A nanobody against a Chloroflexota VOC domain-containing protein

The target, a VOC domain-containing protein from Chloroflexota: MPVLGISYVAVWSKNLAANRHVFANVLELPISYEDENIVVFETDGAQLVLQRATGADEHLDGTIQFGFHVTELEEVTRALIEAGQTIELDREELGMKQRVTVLRLSSGQSVEFIGE

The starting nanobody: QVQLQESGGGLVQAGGSLRLSCAASGNINSNIVMGWYRQAPGKEREFVAGILRDDPSYADSVKGRFTISRDNAKNTVYLQMNSLKPEDTAVYYCAAADLIIKKTYWGQGTQVTVSS

This is the structural model for those sequences.
Amino acid sequence: MPVLGISYVAVWSKNLAANRHVFANVLELPISYEDENIVVFETDGAQLVLQRATGADEHLDGTIQFGFHVTELEEVTRALIEAGQTIELDREELGMKQRVTVLRLSSGQSVEFIGE
Amino acid sequence: QVQLQESGGGLVQAGGSLRLSCAASGNINSNIVMGWYRQAPGKEREFVAGILRDDPSYADSVKGRFTISRDNAKNTVYLQMNSLKPEDTAVYYCAAADLIIKKTYWGQGTQVTVSS
């Protein structure tokens, strides 16, 4: 089975600091990465991501993005294409071989598939 | 927030072997691809091998000759290079690509020279 589970859930918010306080200080989730626009928390099996919704991304405020970890990314991608789904491939070099397929839902939201 | 230190480069005769190591500091999570790129003089940097979780991937030019592995306890990635050819001569860079925050971290590189 190529889909292993949820890899991450990202919450977009204009007020990153308030959300950070809840998860980092009140709930005491451990932070694995942080800069002024993003905070990543480790949880069992998946990462919780807080992203600042400013500038070009302001319209994302209050939305959630998520992705799956997969073992056979090319197989998942082909299956989605064969099912008539709208797919975006990251064709840019990310420092490594491309490992992300983006499914665009009819609502306009994206779901990522991350794998080999 | 990730720092990378390569070691293990050097001079070797064609047909020989080398093992490169890349020690990572900072938080390495399950959504970080670790791997190797190389750059020969006058050429663009090219992908060699990468590993996401325990799933390796290789450039066609090195398949069957190179093996990537990782030791999660030591936060270290290895590249075992067998049957080396003069065409493998390059600076080898360790890279860590965080697929969630879309950020790539690079090491300073280690020279591999394969003499005929």

The site spans target strands bearing Ser7, Tyr8, Tyr33, Gln47 and His69, and loops bearing Met96 and Glu116. Numbering is sequential along each chain, with no antibody scheme. Structures and binding changes alike come from a model's assessment of predicted interfaces, not from measurement. Every design edits the reference, the best nanobody so far.

1. We begin with M34Q/L99F/K102R. In CDR1, Met34 has no steady contact; in CDR3, Leu99 rests on target Arg99, and Lys102 grazes target Val100 and Glu112. Predicted binding is improved, and this becomes the reference. The pose shifts: Phe99 packs against target Leu94 and Gln98, while Gln34 and Arg102 make only glancing contact. The new seating may matter more than any one side chain.

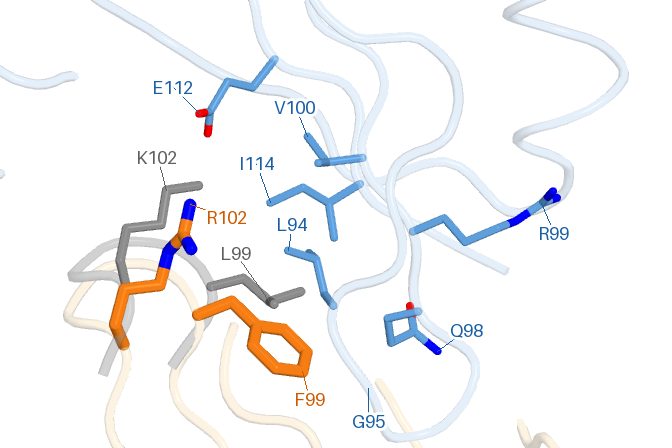
L99F and K102R near target Leu94, Gln98 and Glu112, with old side chains gray, new ones orange and target residues blue. These views use one predicted model apiece and draw its polar contacts as dashes; the description keeps to bonds found in a majority of the models.

2. Next comes R53Y/S57K/I100H. In CDR2, Arg53 hydrogen-bonds to the target's Gly45 backbone and Ser57 to its Glu116, while Ile100 lies against target Tyr8 and Val49. The design ranks far lower, with no reliable pose. Polar histidine may suit that greasy patch poorly, though either CDR2 edit could be responsible.

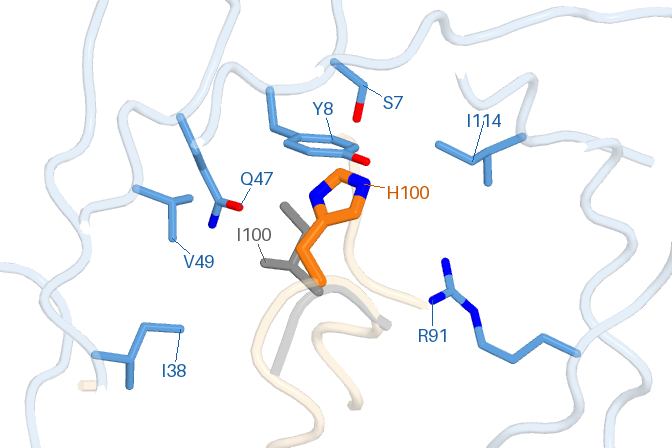
I100H beside target Tyr8 and Val49.

3. R53I/S57V puts branched hydrocarbons at the same two hydrogen-bonding CDR2 positions. Predicted binding is sharply reduced, and the model cannot place the nanobody confidently. Neither side chain can hydrogen-bond, a plausible cost.

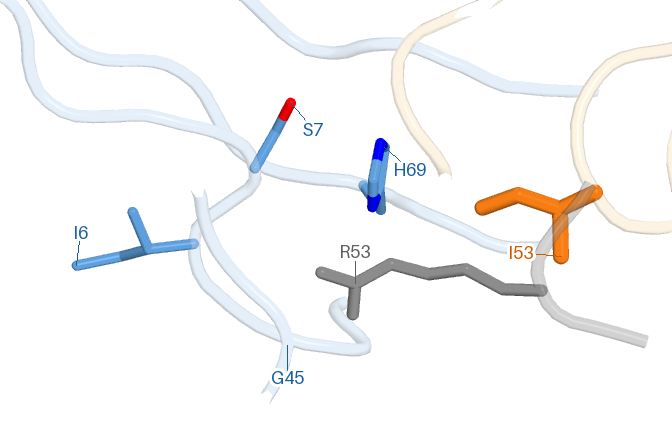
R53I near target Gly45 and His69.

4. In N29D/S57H/F99Y, CDR1's Asn29 starts out bonded to target Glu42 and Gln47, Ser57 to target Glu116, and Phe99 packed on target Leu94 and Gln98. This ranks far below the reference, without a dependable pose. Aspartate would put a negative charge beside Glu42, one possible cause.

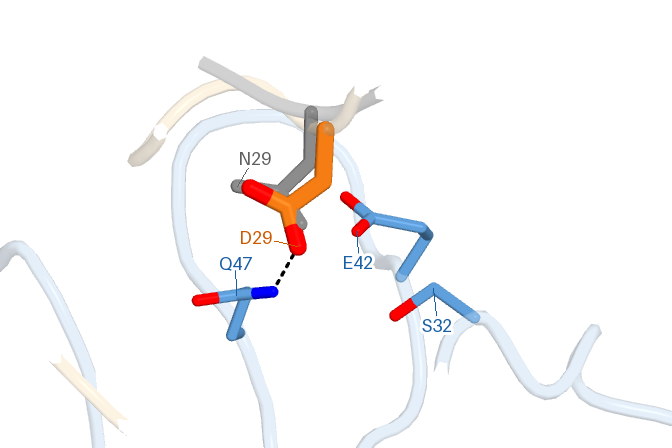
N29D with target Glu42 and Gln47.

5. N29S/V33T changes that same asparagine along with Val33, which touches target Met96 and Gln98. The design ranks higher and is the new reference. Ser29 keeps a hydrogen bond to Gln47, Thr33 stays on Met96, and the nanobody's Ser30 now bonds to target Glu42. The smaller residue at 29 may let its neighbor approach.

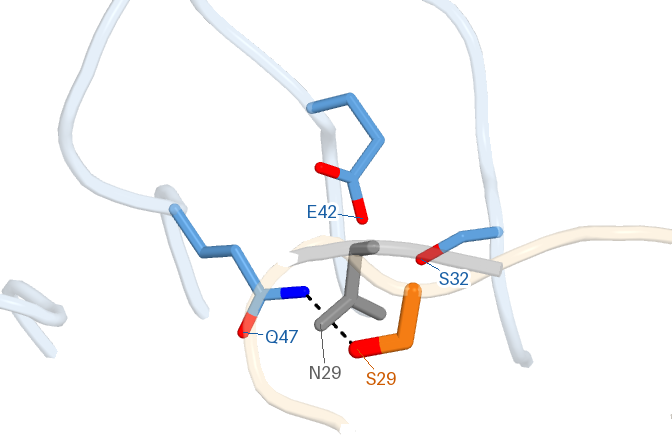
N29S with target Ser32, Glu42 and Gln47.

6. Now take T33N/F99M. Thr33 sits on target Met96, and Phe99 on target Leu94, Gln98 and Ile114. Predicted binding is reduced. Both replacements keep the same partners, so the contacts do not explain the drop.

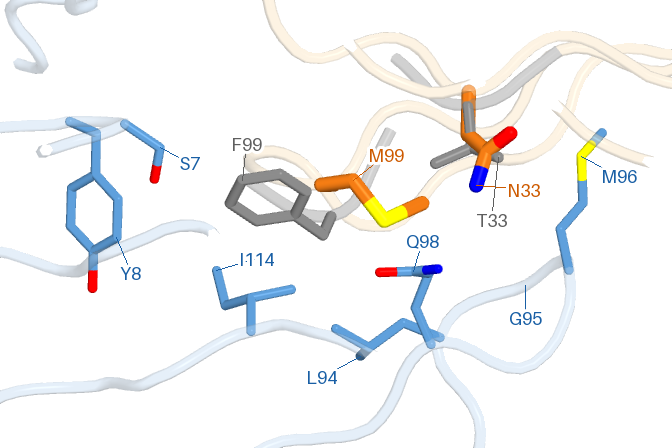
F99M and T33N near target Leu94, Met96, Gln98 and Ile114.

7. I28A/S57L/I101M touches every CDR. Ile28 brushes target Ser32 and Glu42, Ser57 bonds to target Glu116, and Ile101 leans on target Tyr33. The ranking falls steeply, and no trustworthy pose emerges. Leucine cannot supply serine's hydrogen bond, and flexible methionine may fit the aromatic ring less well.

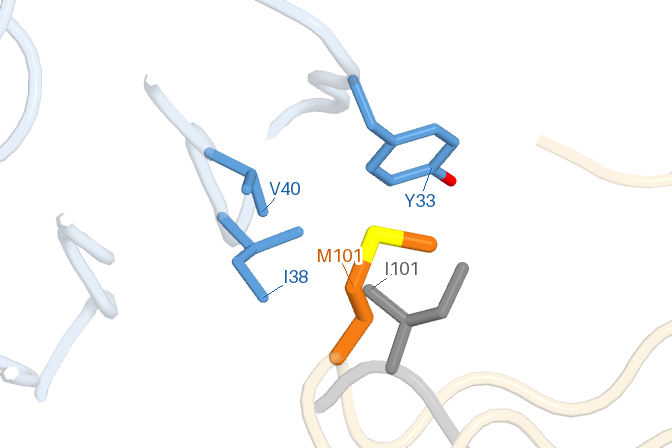
I101M near target Tyr33, Ile38 and Val40.

8. S29N/F99L restores two starting residues, replacing the serine bonded to target Gln47 and the ring against target Leu94, Gln98 and Ile114. It ranks lower. Asn29 still bonds to Gln47, but Ser30 lets go of target Glu42 and Leu99 misses Ile114. Either loss could contribute.

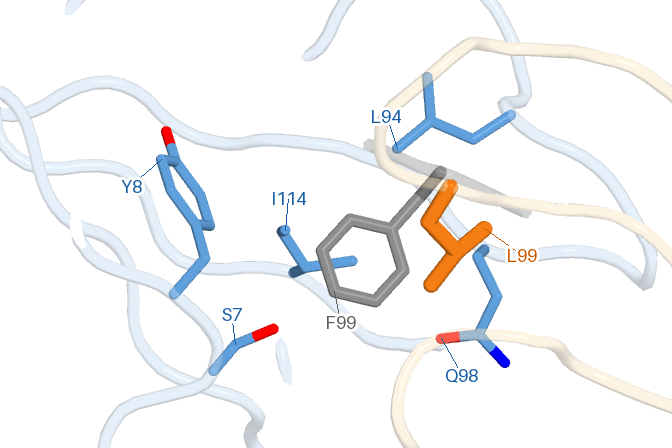
F99L facing target Leu94, Gln98 and Ile114.

9. With T33V/D55T/R102K, we edit Thr33 on target Met96, CDR2's Asp55 lightly touching the target around His69, and Arg102, now salt-bridged to target Glu92. Predicted binding is greatly reduced, leaving the pose uncertain. Lysine keeps the charge but may lack arginine's reach and broad bonding surface.

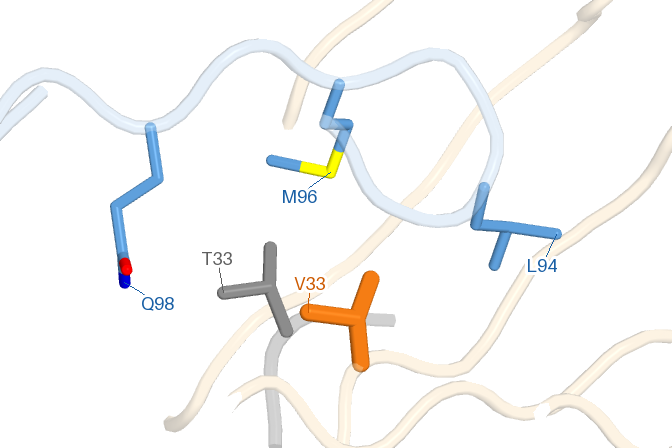
T33V near target Met96 and Gln98.

10. I28Y/S29F/L52F brings in three aromatics. Ile28 skims target Ser32 and Glu42, Ser29 bonds to target Gln47, and CDR2's Leu52 meets target His69. The design ranks much lower. Tyr28 gains contact with target Ser32 and Tyr33, and Phe52 stays on His69, but Phe29 has no steady partner and framework Phe47 leaves target Met96. The added packing apparently cannot repay those losses.

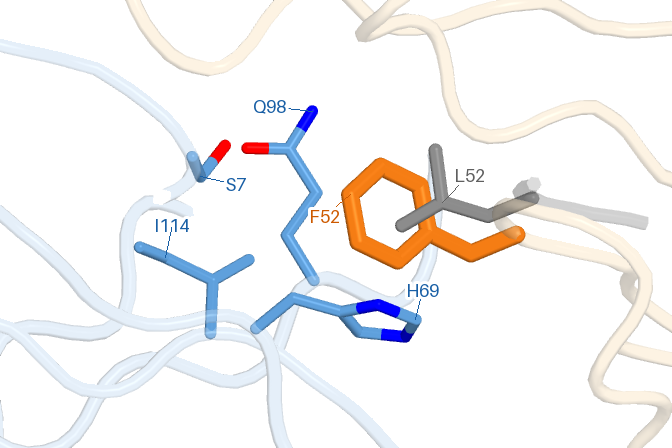
L52F beside target His69.

11. Consider S29T/S57T/Y58D. The serines bond to target Gln47 and Glu116 respectively, and CDR2's Tyr58 just reaches target Lys97. Predicted binding is reduced. Thr29 preserves its bond, Thr57 only packs against Glu116, and Asp58 finds no partner. Threonine's extra methyl may misalign the hydroxyl at 57.

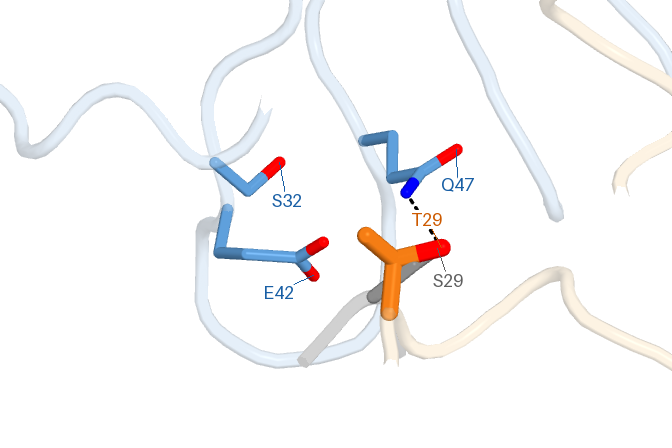
S29T with target Ser32, Glu42 and Gln47.

12. S30D/S57K/T104S replaces the serines bonded to target Glu42 and Glu116, plus CDR3's Thr104, which has no regular contact. It lands far below the reference. Lys57 forms a salt bridge with Glu116, but Asp30 loses contact and Ser104 makes none. Repulsion between Asp30 and Glu42 may outweigh the new charge pair.

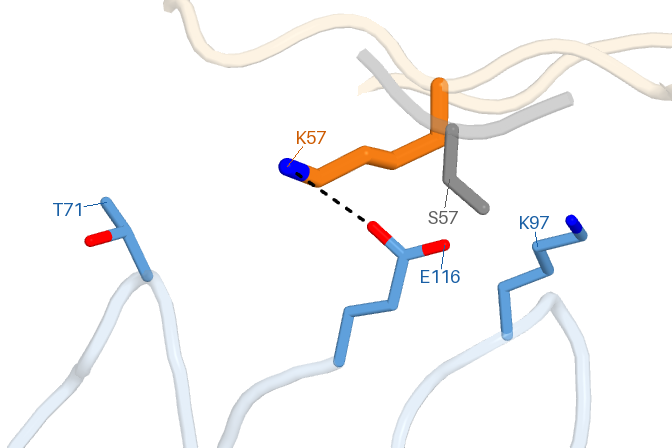
S57K near target Lys97 and Glu116.

13. In S29H/G50V/S57N, the outgoing serines bond to target Gln47 and Glu116, and CDR2's Gly50 grazes target Met96. The design ranks lower. Both hydrogen bonds survive, and Val50 packs on target Met96 and Lys97. However, Phe47 loses Met96 and Ser30 loses target Glu42, so the larger side chains may displace their neighbors.

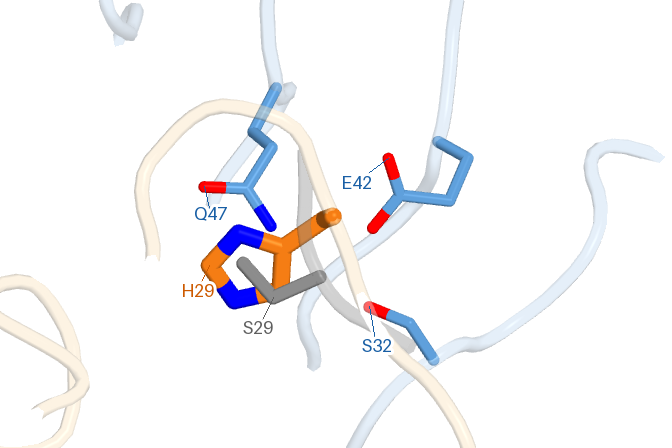
S29H with target Ser32, Glu42 and Gln47.

14. T33V/A97L/F99L centers on the target's Met96 loop. Thr33 touches Met96, CDR3's Ala97 only skims target residues 94 to 96, and Phe99 covers target Leu94, Gln98 and Ile114. Predicted binding is greatly improved, making this the reference. Leu97 packs on target Gly95 and Met96, Val33 adds Gln98, and Leu99 keeps the ring's partners. Arg102 pairs with target Glu112, while Ser30 releases target Glu42. Fuller hydrophobic packing probably helps; the other two edits have each appeared in lower-ranked designs, which points toward Leu97 without isolating it.

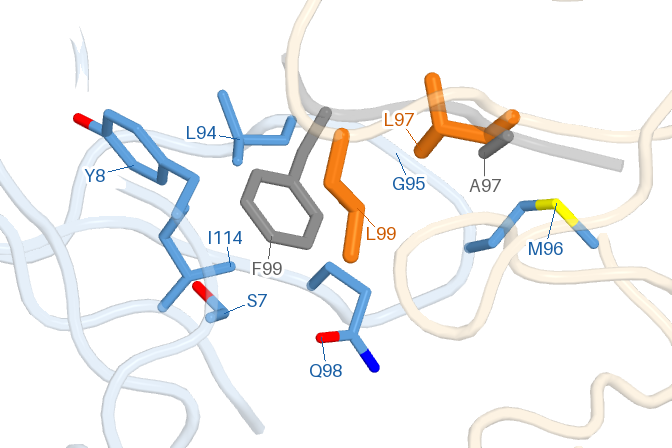
F99L and A97L against target Leu94, Gly95, Met96 and Gln98.

15. R53S/L97M changes Arg53, now resting on target His69, and Leu97, on target Gly95 and Met96. The ranking drops a long way. The pose moves, Ser53 merely brushes target Glu116, Met97 keeps only Met96, and Ser29 loses target Gln47. The two old side chains may have helped fix the orientation.

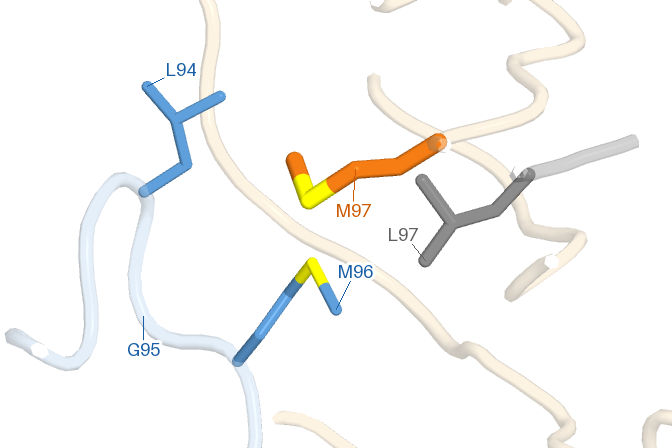
L97M near target Leu94, Gly95 and Met96.

16. S57G/Y58H/L97M pairs the same leucine edit with changes to Ser57, bonded to target Glu116, and Tyr58, whose backbone bonds to target Lys97. Predicted binding is strongly reduced. In a shifted pose, both bonds vanish and Met97 moves to target Glu92. Methionine may hold the loop less firmly than branched leucine, though the CDR2 edits cloud that reading.

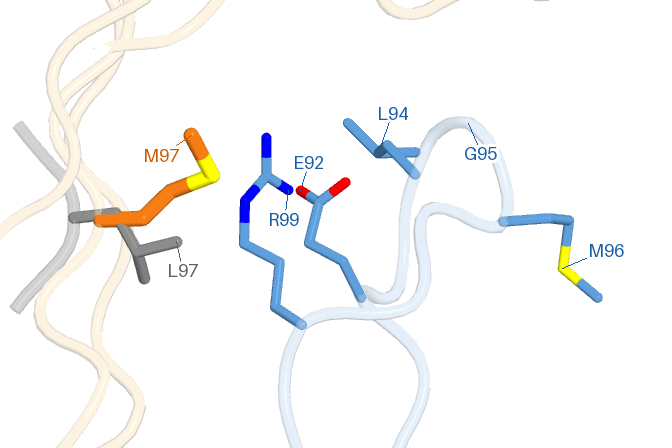
L97M with target Glu92, Gly95 and Met96.

17. S29T/L97W/I101Y enlarges Ser29 at target Gln47, Leu97 at target Gly95 and Met96, and Ile101 at target Tyr33. It ranks far lower and yields no convincing pose. Threonine kept the Gln47 bond in design 11, so crowding by the two rings is the likelier explanation.

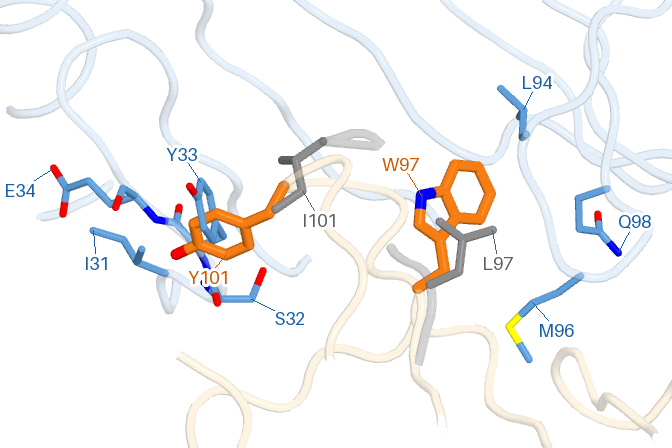
L97W and I101Y, overlaid on the reference pose, near target Tyr33, Leu94 and Met96.

The best overall is design 14, which ranks far above the start and has a confident predicted interface. Its net edits are N29S/M34Q/A97L/K102R, giving: QVQLQESGGGLVQAGGSLRLSCAASGNISSNIVQGWYRQAPGKEREFVAGILRDDPSYADSVKGRFTISRDNAKNTVYLQMNSLKPEDTAVYYCAALDLIIRKTYWGQGTQVTVSS

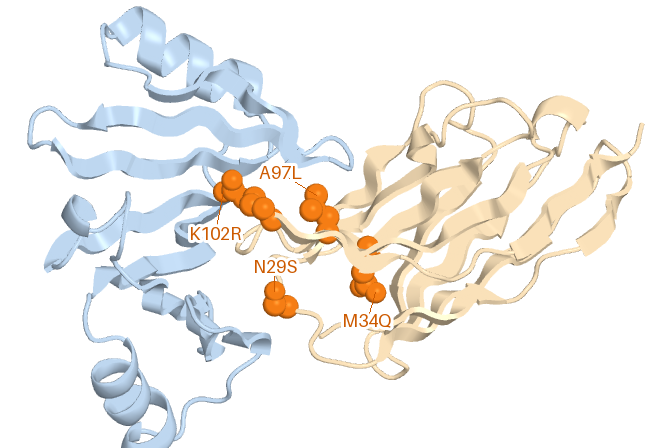
The final complex, with the target pale blue, the nanobody pale orange and side chains differing from the start as orange spheres.

So what does this target want? Edits always came in groups, so each preference is an inference. The predictions favor medium-sized, branched hydrophobic side chains around the target's Leu94 to Gln98 stretch: the nanobody's Val33, Leu97 and Leu99, supported by framework Tyr37 and Phe47. Ile100 and Ile101 cover target Tyr8 and Tyr33, while Leu52 and Arg53 meet target His69.

At the polar contacts, the predictions favor Ser29 and Asn31 bonding to target Gln47, Ser57 bonding to target Glu116, and Arg102 pairing with target Glu112. Every design replacing Arg53 or Ser57 ranks lower, even when a bond to Glu116 remains. The predictions also argue against acidic residues near target Glu42, methionine or tryptophan at nanobody position 97, and added bulk that gains a contact at a neighbor's expense.